The target is a bacterial plasmid stabilization protein, possibly a single domain of it. Its site spans the N-terminal strand, one face of a helix and a nearby loop. The binder is an antibody Fv, numbered sequentially along each chain.

Target sequence: MVWIVQLARSAKRTLDRAPARDRARLIEALAAMADNPFGGDIGRLKNQPATFRRRVGAFRIFFDVDPDRQVVAVVDIRRRTSATY

Starting design: VH: EVQLQQSGAELVKPGASVKLSCKASGYNFILSYMHWVKQRPGQGLEWIGLIRPFSGKTYYNEKFKTRATLTVDKSSSTAYMQLSSLTSEDSAVYYCARTPLFGTPSYIDVWGTGTTVTVSS VL: QIVLTQSPALMAASPGEKVTITCSVSSSVNSFRLHWYQQKSETSPKPWIYGTSNLESGVPIRFSGSGSGTSYSLTISSLEAEDAATYYCQQSYGSIYTFGGGTKLEIK

Structure prediction before any mutation:
């Protein structure tokens, strides 16, 4: 199945501002999601705006999948934070 | 600016093969789908297939599946289509065209310049 | 296998006339995946209308698109000479892409 990845404005902003090495890893992850949305380090979320999370190094890609439209909707991309700081 | 620059015209004999090239620039090559489209003189557009530059995965129109081979070279951002066992019916303009990964589903937003293939005996 | 049938295949109209081109789809498709391209003689196709009704950048506002399910159309509210071209509808489902046969629009 051929997928399109749609980035919410906040997700695109985070991607564009990420350090070059992290941005390259995120770009490869987003490219891989177009072949298989669930092929990486995927977790299902509860009580969150997005259903799924893909771990990519220090970053998390938050997304939903719409099979009818063949779209992976990326709601947000966030840098991981430690609960203990 | 996004550009798809295609190789020059080809004059070939029936039964031969041809390999066409499409050089992409102005965007990240792995963030797209690359299509190939045939158009005979005075005729409509006919979809041949597509390739994912990231993985090399291909999808073909069944009509072309046994004769067309789509490949990419990621290091040069170049897509290729090889078409074998050519007949006069293959005389056409061949376009490469892209669907961006971060775009509208199914939408082809940039078209290449086209390569004319003439098959004559 | 989804077939797109465009009508008419060929038409001529005068400047200022309203023109409507249709695209019939053999099975219902999502309007989000139905697109139109403009092609002038000796040039590559140009993206024109995406997702049934959204105009590509630079497309004059006299163009519009509409439709759902199996029936789609491209309309030019007041034809101009520069609109002479062939128009193609296109869709995809799964991994297979399909174009309509085209409608060649000529100016009288």

At the start, heavy-chain loops cover target V2 to L7 on the strand and I27 to D35 on the helix, while light-chain loops reach target V2 and D68 to Q70. Each trial changes the best design so far, called the parent. All structures and binding effects here come from computation, not measurement.

## Trial 1

With the parent as the baseline, heavy-chain F54L + G103E sharply lowers predicted affinity. The phenylalanine covers target E28, A31 and A32, whereas leucine reaches only E28. The glutamate finds no steady partner, and heavy-chain L101 loses its backbone hydrogen bond to target V5. Either loss could matter.

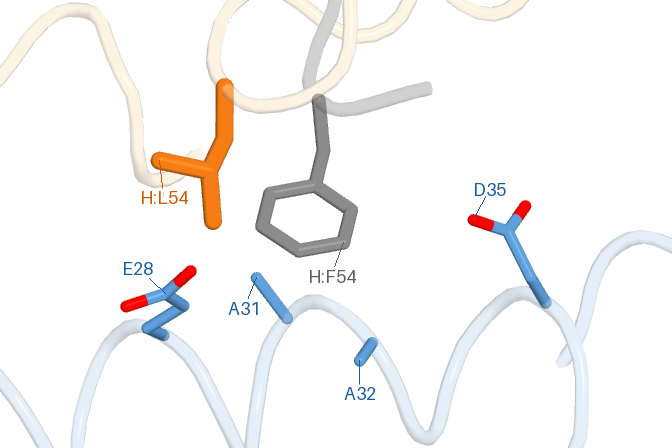
Heavy-chain F54L beside target E28, A31, A32 and D35, with the old side chain gray, the new one orange and target residues blue. Here and below, any dashes link polar atoms that lie close in one sampled model; the discussion ignores those that don't recur across predictions.

## Trial 2

Under heavy-chain F54Y + P105A, predicted affinity moves upward. Tyrosine keeps an aromatic ring against target E28, A31 and A32. Alanine largely releases target I4, but heavy-chain S106 takes over that packing, and the backbone of heavy-chain T104 hydrogen-bonds to target Q6. The gain may owe something to this loop adjustment. Both changes carry forward.

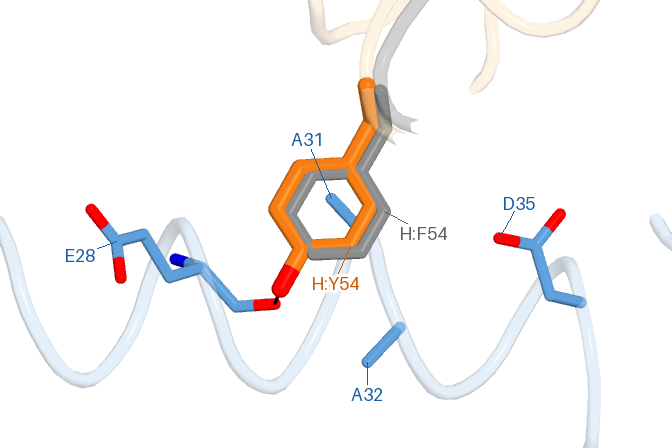
Heavy-chain F54Y beside target E28, A31, A32 and D35.

## Trial 3

Heavy-chain L101V + light-chain Y93K seems to leave modelled affinity intact. Valine gives up target A31 but retains the packing on V5 and A34 and the backbone bond to V5, so a shorter aliphatic side chain appears sufficient. Light-chain 93 only grazes the target in either form. The parent stays.

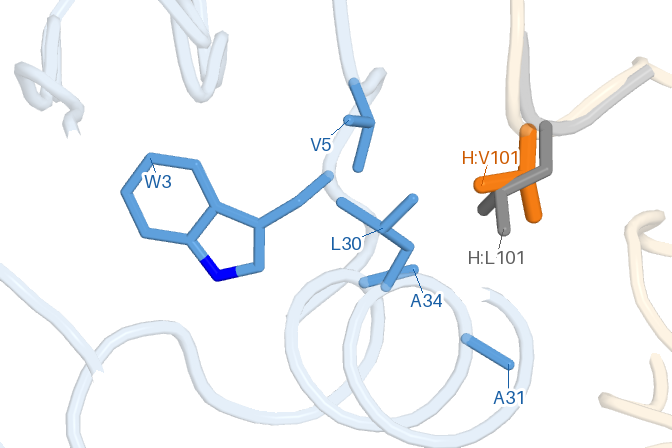
Heavy-chain L101V beside target W3, V5, L30, A31 and A34.

## Trial 4

With heavy-chain L101Y + light-chain F32I, predicted association with the target deteriorates badly. Tyrosine keeps the backbone bond to target V5 but no longer packs against it, perhaps because a large ring fits poorly between strand and helix. Isoleucine holds target R69 but loses the phenylalanine's contact with V71. Neither change is kept.

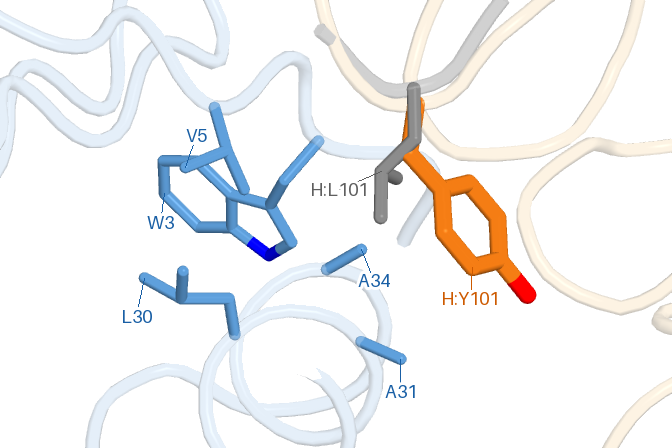
Heavy-chain L101Y beside target W3, V5, L30, A31 and A34.

## Trial 5

Relative to the parent, heavy-chain L31F + light-chain N30F greatly lowers computed affinity. The new rings add packing, on target A31 and R69 respectively. However, phenylalanine cannot replace the asparagine's hydrogen bond to the target D68 backbone, and light-chain R33 and G94 lose their bonds to target V2. The added bulk may disturb the surrounding fit.

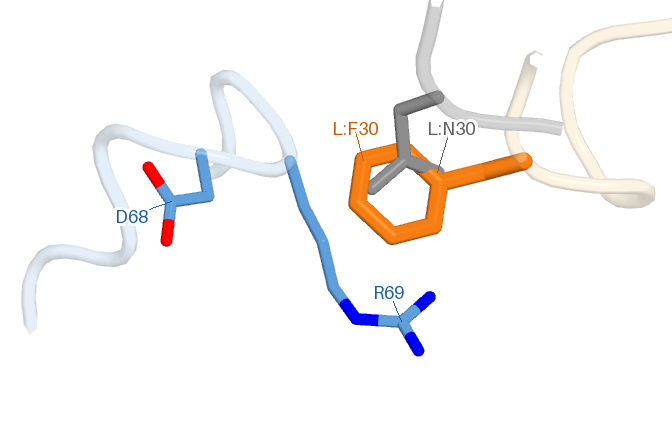
Light-chain N30F beside target D68 and R69.

## Trial 6

Under heavy-chain R52N + light-chain G94H, predicted affinity hardly moves. Asparagine trades the arginine's salt bridge with target D35 for a hydrogen bond and packing, and still bonds to the target A31 backbone. A positive charge therefore looks optional here. Histidine retains the glycine's backbone bond to target Q70 but not the one to V2. The parent stays.

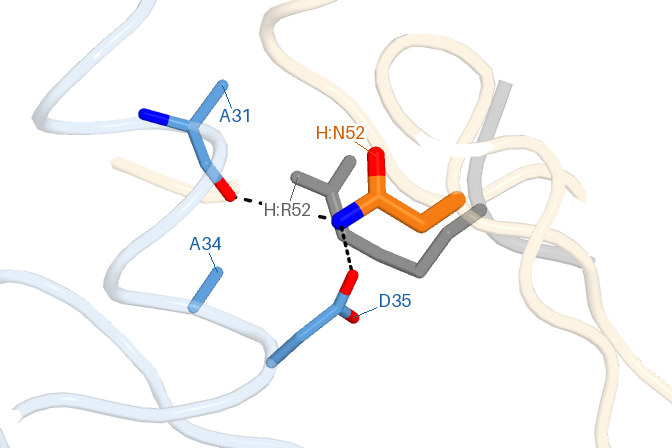
Heavy-chain R52N beside target A31, A34 and D35.

## Trial 7

Heavy-chain N28E + G103M seems to diminish modelled affinity. Glutamate loses the asparagine's faint touch on target I27, and methionine, like glycine, only brushes target I4, V5 and Q6. Nearby, heavy-chain L101 stops packing on V5. As that also happens in trial 1, a side chain at heavy-chain 103 may unsettle the loop. Both changes are dropped.

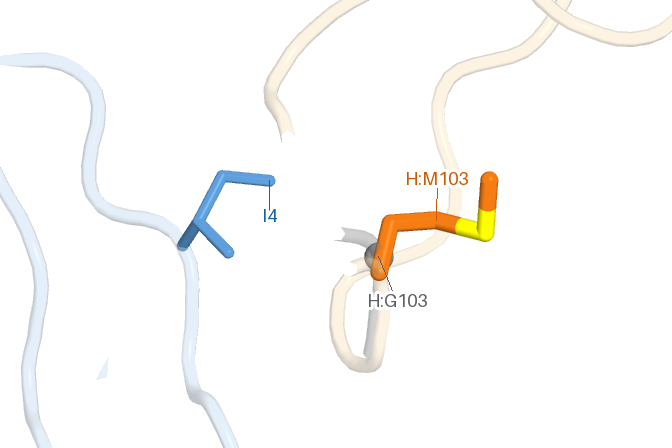
Heavy-chain G103M beside target I4.

## Trial 8

With heavy-chain Y59V + light-chain G94T + S95G + Y97W, predicted association deteriorates. Valine and glycine remove the two hydroxyls that bond to the target M1 backbone. Threonine loses the backbone bonds to target V2 and Q70, while tryptophan simply preserves packing on V2. A looser hold on the N-terminus is a plausible cause. The parent stays.

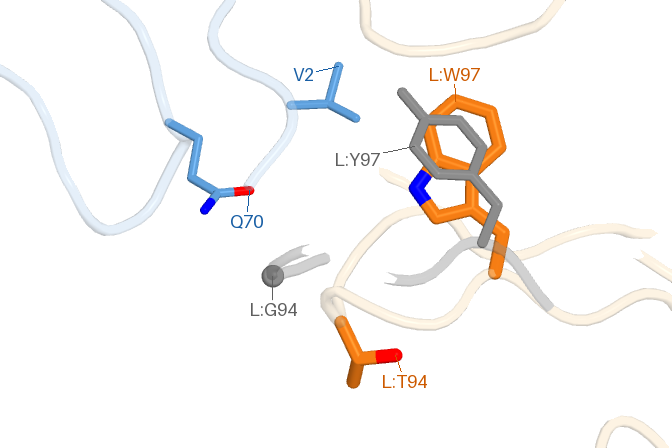
Light-chain G94T and Y97W beside target V2 and Q70.

## Trial 9

Against the parent, heavy-chain N28D + L101P lowers predicted affinity by a wide margin. Aspartate gains a salt bridge with target R23. Proline, which has no backbone NH, loses the leucine's hydrogen bond to target V5 and its packing on V5, A31 and A34. A peripheral charge pair apparently cannot repay that central loss. Neither change is kept.

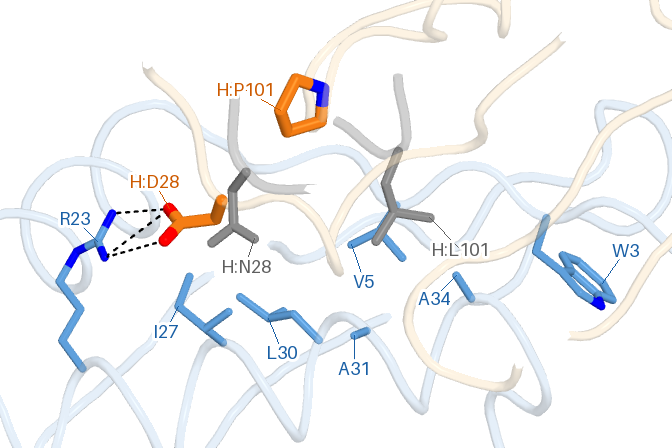
Heavy-chain L101P and N28D beside target W3, V5, R23, I27, L30, A31 and A34.

## Trial 10

Under heavy-chain F102M + A105W + light-chain N30D + F32Q, computed affinity moves steeply downward. Methionine reaches the same target V5, L7 and L30 as phenylalanine, and tryptophan only skims target I4. Aspartate loses the asparagine's hold on target D68, possibly through like-charge repulsion. Glutamine gains a hydrogen bond to target R69 but loses V71. No single change can be blamed, and all are dropped.

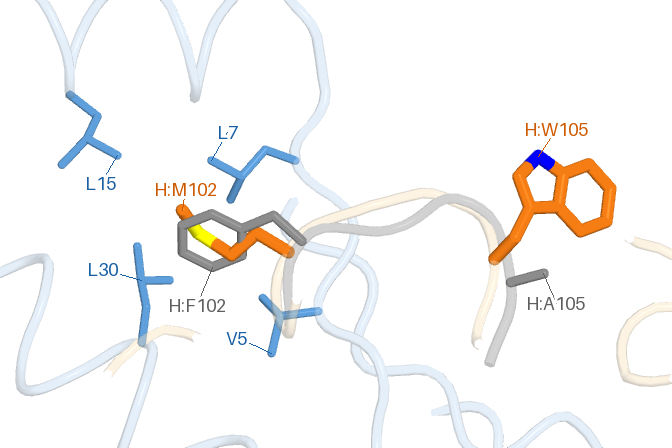
Heavy-chain F102M and A105W beside target V5, L7, L15 and L30.

## Trial 11

Heavy-chain R52H + L101V + light-chain R33L + Y97F seems to enhance modelled affinity. Histidine replaces the salt bridge to target D35 with a hydrogen bond and packing, and valine behaves as in trial 3. Leucine exchanges the arginine's bonds to the target backbone for packing on R69 and Q70, while phenylalanine stays on target V2.

Elsewhere, heavy-chain L31, L50 and F102 gain target A31, V2 and L15 respectively. Better nonpolar packing may explain the gain, though the credit cannot be divided. All four changes carry forward.

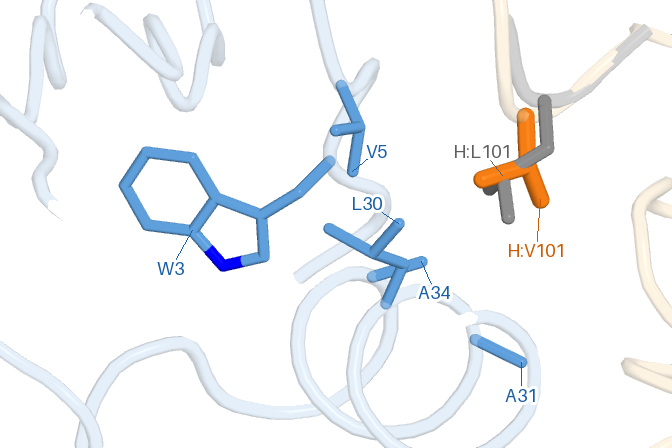
Heavy-chain L101V beside target W3, V5, L30, A31 and A34.

## Trial 12

With heavy-chain S55R + light-chain L33F + Y93K + G94P, predicted association seems to hold. Arginine loses the serine's hydrogen bond to target D35 and forms no salt bridge. Phenylalanine shifts the packing from target Q70 toward D68, proline packs on Q70 instead of bonding to it, and lysine makes no steady contact. Gains and losses may cancel. The parent stays.

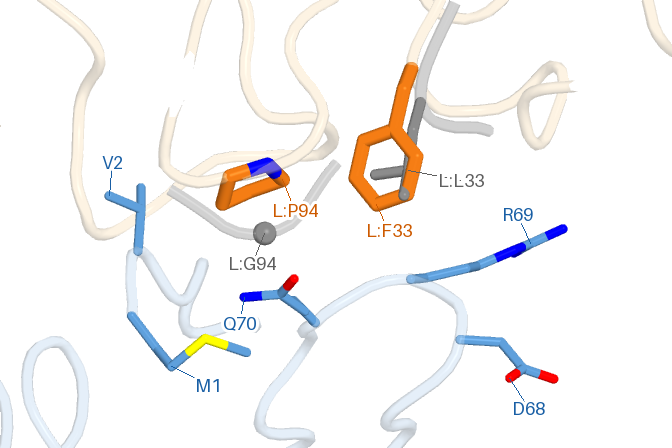
Light-chain L33F and G94P beside target M1, V2, D68, R69 and Q70.

## Trial 13

With the parent as the baseline, heavy-chain S106P + light-chain F32N raises predicted affinity. Proline keeps the serine's packing on target I4 and may stiffen the loop. Asparagine still packs on target R69 and adds a hydrogen bond to its backbone, which the phenylalanine ring cannot offer. Either could contribute, and both carry forward.

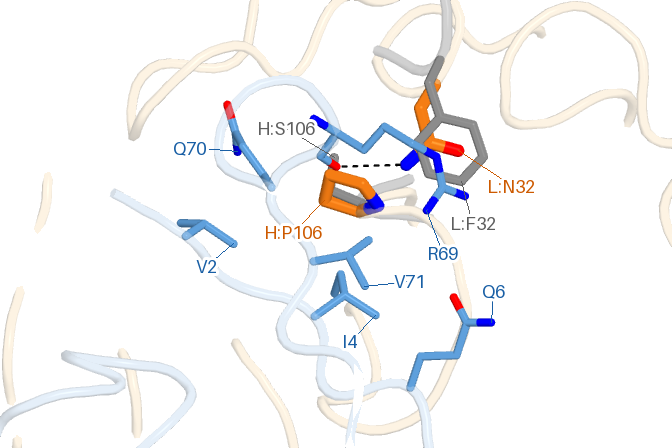
Heavy-chain S106P and light-chain F32N beside target V2, I4, Q6, R69, Q70 and V71.

## Trial 14

Under heavy-chain I30R + Y54A + T99W + light-chain Y93L, predicted affinity moves far downward. Arginine trades packing on target I27 and E28 for a salt bridge to E28. Tryptophan gains target V2 and I4, though heavy-chain P106 loses I4, and leucine remains marginal. Alanine gives up nearly all the tyrosine's cover of the helix, a likely cost that echoes trial 1. The parent stays.

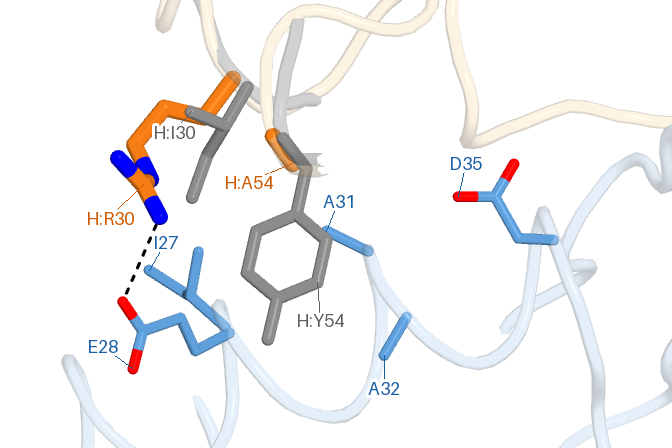
Heavy-chain Y54A and I30R beside target I27, E28, A31, A32 and D35.

## Trial 15

Heavy-chain L31W + V101P + G103Y + light-chain Y93K seems to diminish modelled affinity severely. Tryptophan keeps target I27 but loses A31. Tyrosine preserves the glycine's backbone bond to target V5, and lysine merely grazes target Q70. Proline loses the valine's backbone bond and all its packing, making it a leading suspect, as in trial 9. None is kept.

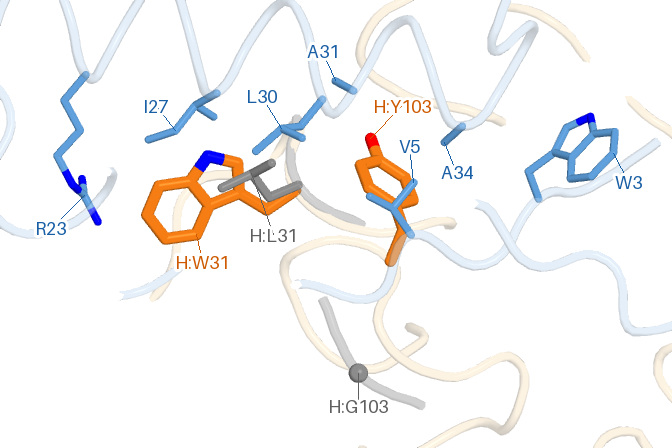
Heavy-chain G103Y and L31W beside target W3, V5, R23, I27, L30, A31 and A34, with the old binder laid onto the new pose.

## What the target wants

The best design comes from trial 13 and carries heavy-chain R52H + F54Y + L101V + P105A + S106P and light-chain F32N + R33L + Y97F. Its predicted binding is far better than the start's, and its interface is modelled with confidence.

Final design: VH: EVQLQQSGAELVKPGASVKLSCKASGYNFILSYMHWVKQRPGQGLEWIGLIHPYSGKTYYNEKFKTRATLTVDKSSSTAYMQLSSLTSEDSAVYYCARTPVFGTAPYIDVWGTGTTVTVSS VL: QIVLTQSPALMAASPGEKVTITCSVSSSVNSNLLHWYQQKSETSPKPWIYGTSNLESGVPIRFSGSGSGTSYSLTISSLEAEDAATYYCQQSYGSIFTFGGGTKLEIK

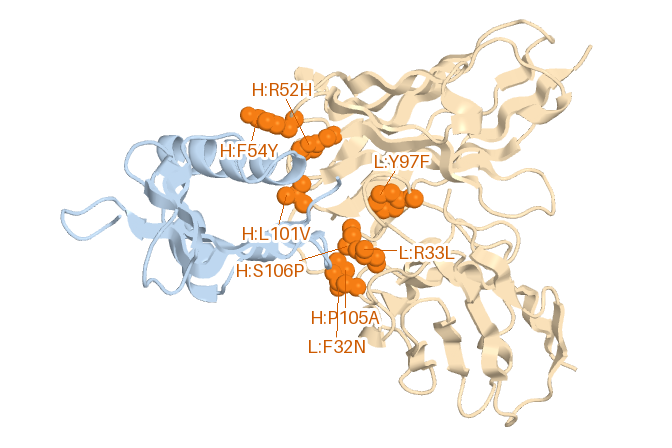
The whole final complex, with the target pale blue, the binder pale orange and side chains that differ from the start as orange spheres.

The predictions favor a heavy-chain CDR3 that pairs backbone to backbone with target V5, using valine or leucine at 101 and glycine at 103. Beside them, heavy-chain F102 fills the nonpolar patch of target V5, L7, L15 and L30, and heavy-chain P106 rests on target I4.

On the helix, they favor an aromatic ring at heavy-chain 54, leucine at heavy-chain 31, and hydrogen-bonding partners for target D35, such as heavy-chain H52 and S55. A salt bridge appears unnecessary. Heavy-chain Y33 and Y59 and light-chain G94 hold the N-terminal backbone, while light-chain N30, N32 and L33 suit the target's D68 to Q70 loop.

The predictions disfavor designs with proline or tyrosine at heavy-chain 101, a long or bulky side chain at 103, an aromatic at 31 or a lost ring at 54, as well as phenylalanine or aspartate at light-chain 30. Every change is tested in combination, so these preferences remain inferences.